Nanobody mutations against a DUF5615 domain-containing protein

The target is a DUF5615 domain-containing protein from Halobacteriales: MAQLSFLADEHVKRSYIHALRGNGVDVVAVIEGDRTGQKDDVHLQRSSQRNLVVVTNDDDFVRLAQKQSHTGIVFYSEQNHDPSDFVTAIRRIDRFFSPDDMRNHVEWLENWL

The starting nanobody, numbered sequentially along its chain: EVQLAESGGGLVEPGGSLRLSCAASGRTISNLNSGWGRQAPGKQRELVATIFTSGRTVYVDSVKGRFTISRDNAKNTVYLQMNSLKPEDTAVYYCNARPRGSLPGGRMSWGQGTQVTVSS

In silico complex, binder last:
């Protein structure tokens, strides 16, 4: 079925991004070397233009995104997931959700552990 | 807030069928991603099937072709039709639901569970 593409915001640990890529997840990282210091609404524009699901632990970003149309968000509240658990959850979401299922939707990563 | 009540569990022989029901209240199920999970003794709860607000359904491999999730919006109820049951399907089955697109309400709500036992 449809495979999702993700945008990991600057708060997502590099160990998670590395583990995701090592397990075949299509993820773009907003890390040093990208346009650092950009506001959350710029991240929303980028994710929408590229049809990327945003991965974030920033609840202020999620509240902003919910005020408008967006391509989907995976939110997590626990800061210290093992990288293997994080990958497992993202891969389950990627398997179960189509891009249409994710549209205007916030899915908690913890629902998939 | 959504409240979920499962029913329809029981004892059935291998190869038999059961239909589980999950009556929802407090929220309209057409606005929820809904599903079923199960927990066998000594195991972690696993997701089994999901029906999205769009009506699209997804299943774990171990139940594909045997289980069918559906919903009846008029009755505010989600169903799991389980055919060709095997002893390894023995578990407590839990209904789950979550609203689309919200914080903090995006966490799954779970029912109290209904026991399914597949044994001769």
């Amino acid at each position: 079925m449809a495979q999702l593409s993700f945008l990991a915001d600057e708060h997502v640990k590099r160990s998670y991004i590395h583990a995701l890529r090592g397990n075949g997840v299509d993820v773009v990282a907003v890390i040093e070397g990208d346009r650092t210091g950009q506001k959350d609404d710029v991240h929303l524009q980028r994710s929408s233009q590229r049809n990327l699901v945003v991965v974030t632990n920033d609840d202020d970003f999620v509240r902003l995104a919910q005020k408008q149309s967006h391509t989907g968000i995976v939110f997590y509240s626990e800061q210290n997931h093992d990288p293997s658990d994080f990958v497992t959850a993202i891969r389950r979401i990627d398997r179960f959700f189509s891009p249409d299922d994710m549209r205007n939707h916030v899915e908690w990563l913890e629902n998939w552990l | 807030e959504v409240q979920l009540a499962e029913s329809g569990g029981g004892l059935v022989e291998p190869g038999g069928s059961l239909r589980l029901s999950c009556a929802a209240s407090g929220r309209t199920i057409s606005n929820l991603n809904s599903g079923w999970g199960r927990q066998a003794p000594g195991k972690q709860r696993e997701l089994v099937a999901t029906i999205f607000t769009s009506g699209r359904t997804v299943y774990v491999d171990s139940v594909k072709g045997r289980f069918t999730i559906s919903r009846d919006n008029a009755k505010n109820t989600v169903y799991l039709q389980m055919n060709s049951l095997k002893p390894e399907d023995t578990a407590v089955y839990y209904c789950n639901a979550r609203p689309r697109g919200s914080l903090p309400g995006g966490r799954m709500s779970w029912g109290q569970g209904t026991q399914v036992t597949v044994s001769s």

All structures and binding outcomes here are predictions drawn from modeled interfaces, not measurements.

1. What happens when the starting nanobody takes V58H in CDR2 and M108T in CDR3? Predicted affinity decreases sharply, and the mutant has no reliable pose. In the starting design, V58 rests against target F96, while M108 lies against target N111 and hydrogen-bonds to it through the backbone. Both mutations make a nonpolar side chain more polar, so either could be responsible.

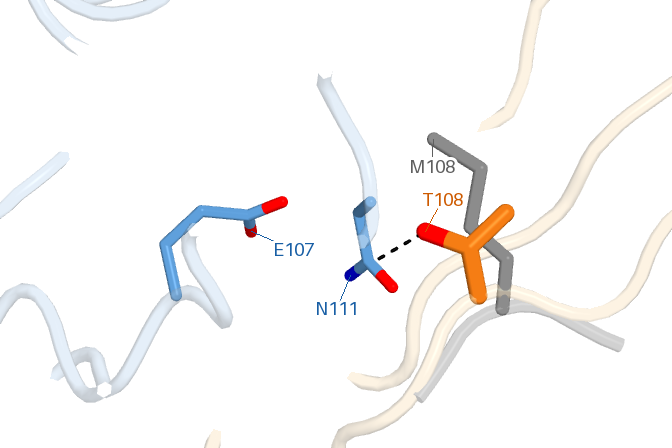
M108T is shown near target E107 and N111, with the old side chain gray, the new one orange and target residues blue. Only one of the repeated predictions is pictured each time, with dashes for its possible hydrogen bonds; the discussion ignores those that don't recur across predictions.

2. How does the starting design respond to R56N in CDR2 with P104S and G106S in CDR3? There is a large decrease in predicted affinity, with no dependable placement on the target. R56 normally forms a salt bridge with target D101 and a hydrogen bond to the target's F96 backbone; asparagine is shorter and uncharged. P104 only grazes target W108, and G106 makes a backbone hydrogen bond to target N111. Replacing proline and glycine may also reshape the loop.

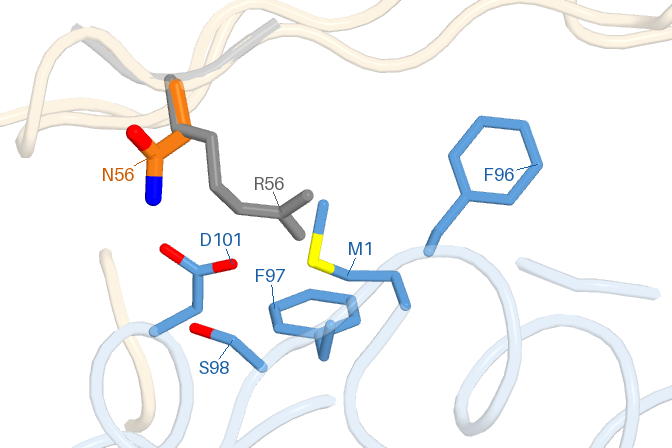
R56N is shown near target F96, F97, S98 and D101, with the mutant laid onto the earlier pose.

3. What do two tryptophans, T50W in CDR2 and G106W in CDR3, do? Predicted affinity decreases. W50 touches target F96, just as threonine does. W106 loses the glycine's backbone bond to target N111 and only brushes target W108. Binder P104 gains contact with target V62, but binder L103 leaves target V62, F75 and W108, suggesting that the added bulk shifts CDR3 off a hydrophobic patch.

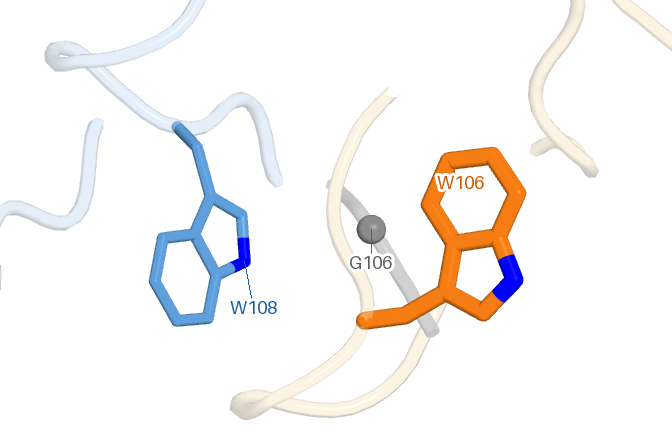
G106W is shown beside target W108.

4. How does the CDR2 pair F52P and R56Q fare? Predicted affinity falls steeply, and the pose is uncertain. In the running best, still the starting design, F52 sits against target F96, F97 and D101. Proline removes that aromatic surface and constrains the backbone, while glutamine cannot replace the salt bridge from R56 to target D101. The two effects cannot be separated.

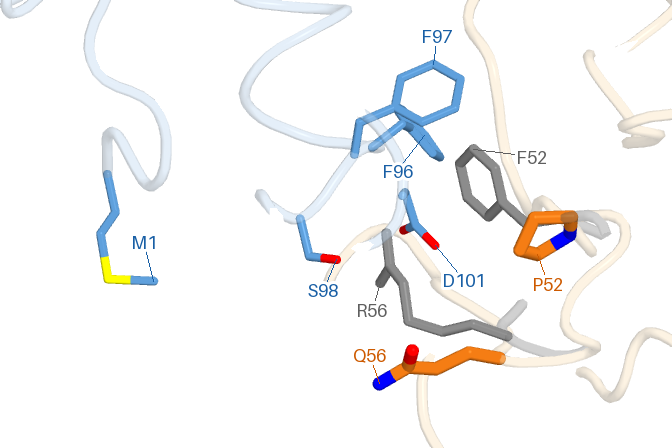
R56Q and F52P are shown near target F96, F97, S98 and D101.

5. What follows from R56A and V58F, both in CDR2? The mutant shows a large decrease in predicted affinity and no trustworthy pose. Alanine can make neither of the arginine's polar links to target F96 and D101. Phenylalanine keeps position 58 hydrophobic, but may be too large for the space valine fills beside target F96.

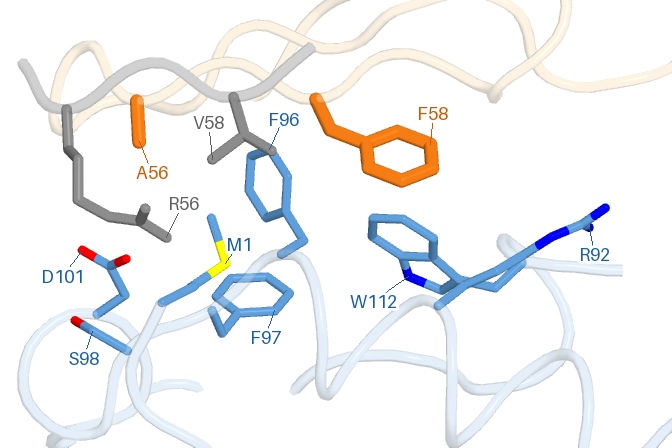
R56A and V58F are shown near target R92, F96, F97, D101 and W112.

6. What is the effect of R100P and S102E in CDR3? Predicted affinity decreases greatly, leaving the binding mode unresolved. Binder R100 hydrogen-bonds to the backbone of target D101 and R103 and leans on target H105, a reach proline lacks. Binder S102 only skims target Q66, V106 and W108, so the arginine looks the likelier loss, though this is untested alone.

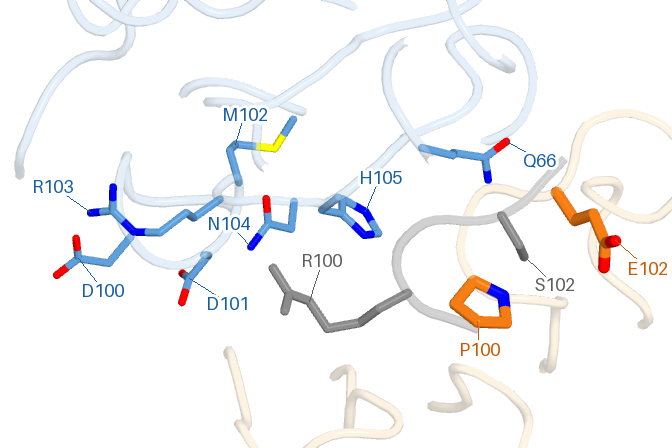
R100P and S102E are shown near target Q66, D100, D101, R103 and H105.

7. What do P104E and R107K in CDR3 bring? Predicted affinity increases, and this mutant becomes the running best. Binder position 104 trades a faint contact with target W108 for faint ones with target R63 and Q66, while K107 lies against target W108 as arginine did. Binder R100 gains a hydrogen bond to the target's D100 backbone, and binder L103 gains a backbone bond to target W108. The benefit may come from the loop settling differently.

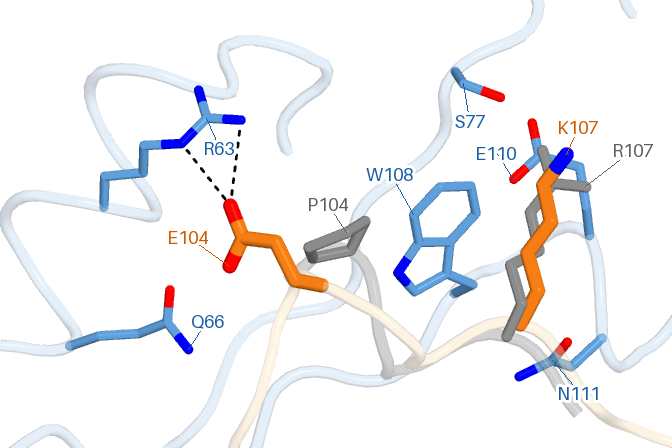
R107K and P104E are shown near target R63, Q66, W108 and N111.

8. How does the running best respond to R98Y and G101K in CDR3? Predicted affinity drops a long way, and no convincing pose emerges. Tyrosine lacks the charge with which binder R98 pairs with target E107. Binder G101 hydrogen-bonds through its backbone to target Q66 and H105, a close approach that may leave no room for lysine.

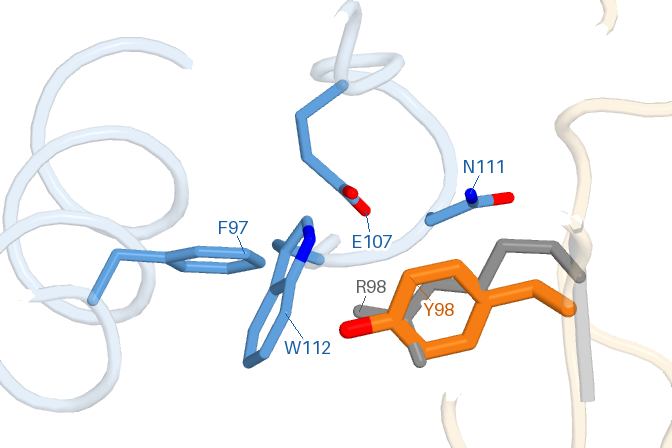
R98Y is shown near target F97, E107, N111 and W112.

9. What happens with two shorter CDR3 side chains, L103V and E104D? Predicted affinity decreases. V103 keeps target D59, V62 and F75 and adds R63, but loses both the side-chain contact and the backbone bond with target W108. D104 forms a salt bridge with target R63, and binder S102 picks up a backbone bond to target W108, while binder R100 loses its bond to target D100. Poorer filling of the hydrophobic patch may outweigh the gains.

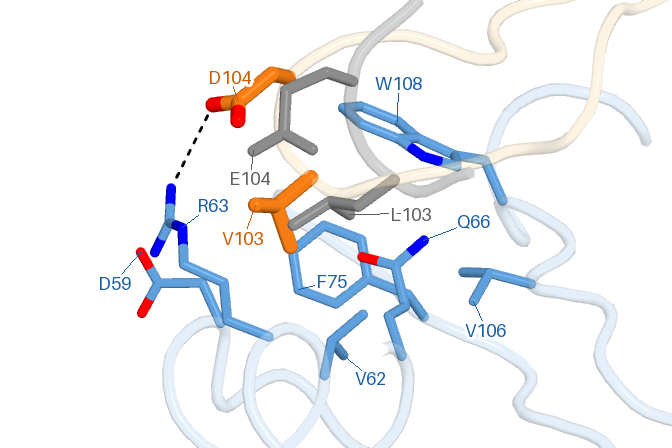
L103V and E104D are shown near target D59, V62, R63, F75 and W108.

10. What comes of S54D and R56Y in CDR2 with L103D in CDR3? The decrease in predicted affinity is large, and the mutant cannot be placed with confidence. S54 lies at the edge of target D101, so aspartate there could be repelled just as R56Y removes the salt bridge. L103D puts a negative charge where leucine meets the target's nonpolar V62, F75 and W108 and its acidic D59. Any of these could hurt.

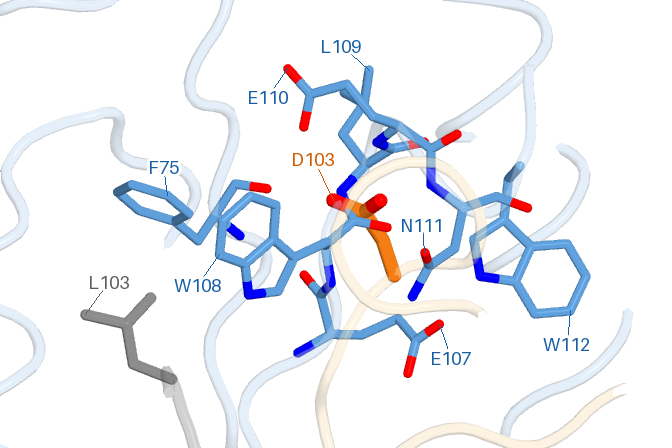
L103D is shown near target F75, E107, W108 and N111, with the mutant laid onto the earlier pose.

11. How do F52Y in CDR2 and G101K in CDR3 perform together? Predicted affinity decreases steeply, without a credible pose. Tyrosine adds a hydroxyl to the ring that meets target F96, F97 and D101. Lysine may crowd the glycine's backbone bonds to target Q66 and H105. G101K also appears in mutant 8, so it is a suspect, but it is never tested alone.

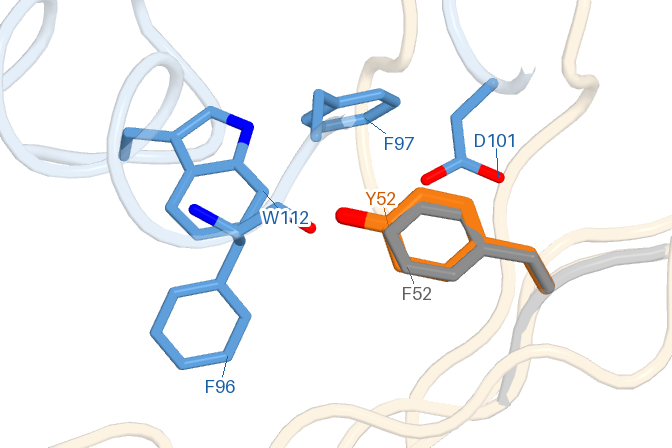
F52Y is shown near target F96, F97, D101 and W112, with the mutant laid onto the earlier pose.

12. What results from T50R and Y59D in CDR2 with S102R in CDR3? Predicted affinity increases, and all three mutations join the running best. R50 keeps target F96 and also reaches target W112, plausibly because arginine's long chain and flat tip suit aromatic rings. Binder D59 makes a backbone hydrogen bond to target R95, where tyrosine had no steady contact, and R102 settles against target Q66. Binder L47 adds contact with target F96 and binder R98 bonds to the target's V106 backbone, although binder G101 loses its bond to target Q66. No single mutation can be credited.

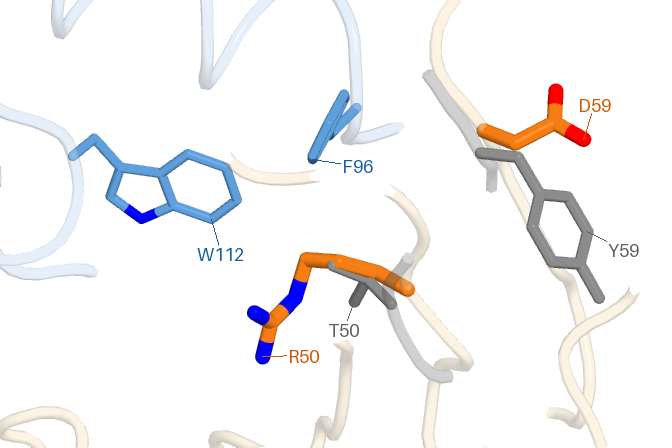
T50R and Y59D are shown near target F96 and W112.

13. What do R102K and L103F in CDR3 do? Predicted affinity increases, making this the running best. K102 only grazes target Q66 and V106, a looser contact than arginine's with Q66. F103 keeps the leucine's contacts with target V62, F75, V106 and W108, adds target D59 and R63, and retains the backbone bond to W108. Its backbone bond to target Q66 goes, while binder G101 regains one there and loses one to target V106. Fuller coverage of the patch by the ring is the likeliest explanation.

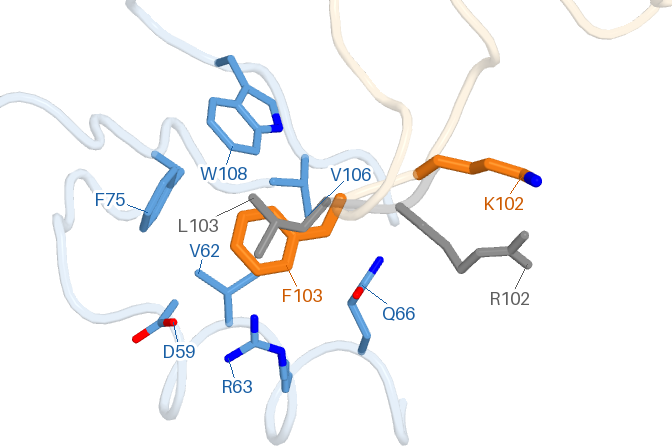
L103F and R102K are shown near target D59, V62, R63, F75, V106 and W108.

14. How does the running best fare with R50S in CDR2 and F103T in CDR3? Predicted affinity decreases sharply. S50 still touches target F96 but no longer W112. T103 gives up all the phenylalanine's contacts and merely brushes target Q66. Binder K102 now meets target N104, and binder R56, V60 and R98 each lose a contact. Shrinking both side chains seems to let the nanobody shift on the target.

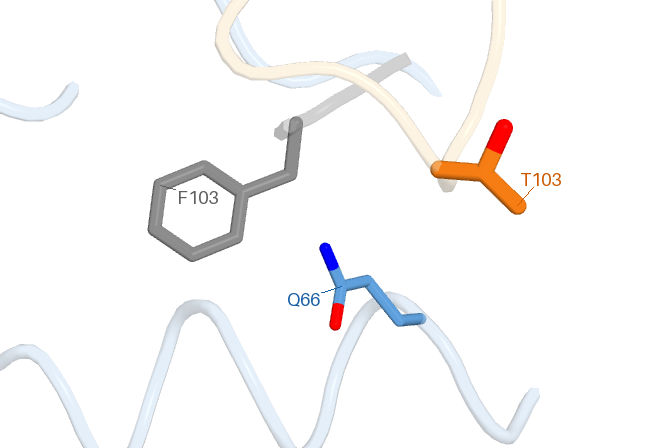
F103T is shown near target Q66, with the old binder laid onto the new pose.

15. What is the outcome of F52Y in CDR2 with R100K in CDR3? Predicted affinity undergoes a large decrease, and the pose is in doubt. Lysine keeps the charge, but its single amine is unlikely to reproduce the arginine's hydrogen bonds to the backbone of target D100, D101 and R103. As in mutant 11, the added hydroxyl at binder position 52 may also fit poorly beside target F96 and F97.

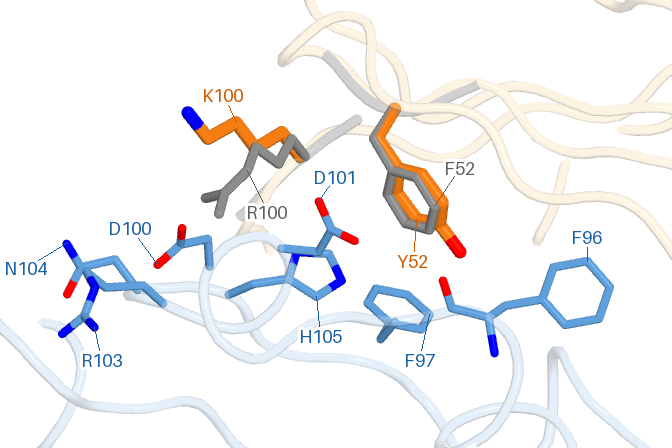
F52Y and R100K are shown near target F96, F97, D100, D101, R103 and H105, with the mutant laid onto the earlier pose.

16. What happens with F52M in CDR2 plus F103Y and M108S in CDR3? Predicted affinity decreases heavily, and modeling settles on no firm pose. Methionine lacks the flat ring that F52 presents to target F96 and F97. Y103 would bring a hydroxyl into the patch around target V62 and F75, and serine is probably too short to cover target N111 and W112 as M108 does. Their separate costs are unknown.

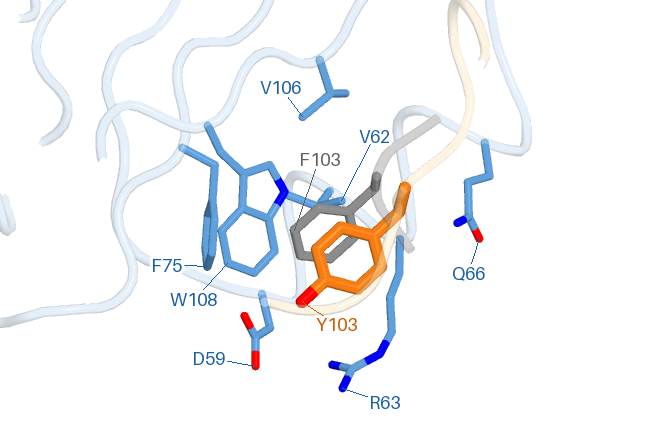
F103Y is shown near target D59, V62, R63, F75, V106 and W108.

The overall best is mutant 13, which carries T50R, Y59D, S102K, L103F, P104E and R107K. Its modeled interface is confident and its predicted affinity is far above that of the start: EVQLAESGGGLVEPGGSLRLSCAASGRTISNLNSGWGRQAPGKQRELVARIFTSGRTVDVDSVKGRFTISRDNAKNTVYLQMNSLKPEDTAVYYCNARPRGKFEGGKMSWGQGTQVTVSS

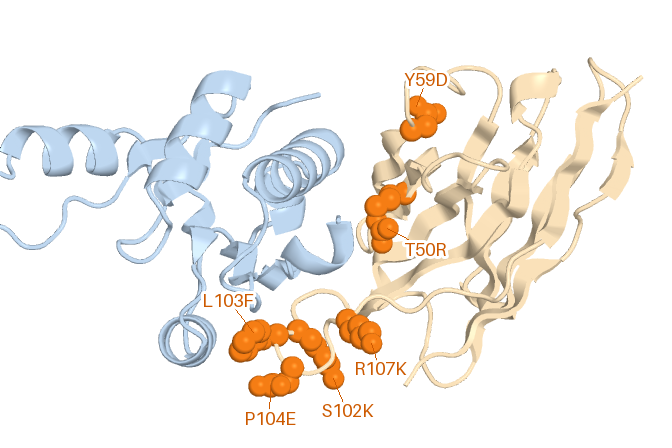
The final complex is shown with the target pale blue, the binder pale orange and the side chains that differ from the start as orange spheres.

The predictions favor a binder that covers two hydrophobic areas. Around target F96, F97 and W112, they favor binder L47, F52, V58, V60 and M108, with a long arginine at position 50. Against target V62, F75, V106 and W108, they favor a large nonpolar side chain at binder position 103, with phenylalanine in the best design.

Polar contacts surround these areas. The final model pairs binder R56 with target D101, binder R98 with target E107, binder D61 with target R95 and binder E104 with target R63, while binder R100 grips the backbone of the target's D100 to R103 stretch. The predictions also favor keeping glycine at binder positions 101 and 106, where the backbone bonds to the target.

They disfavor small or polar residues at binder position 103, side chains on those glycines, and replacement of F52, R56 or R100, even by similar residues. Because every mutant combines mutations, these preferences are inferred from patterns and not from isolated changes.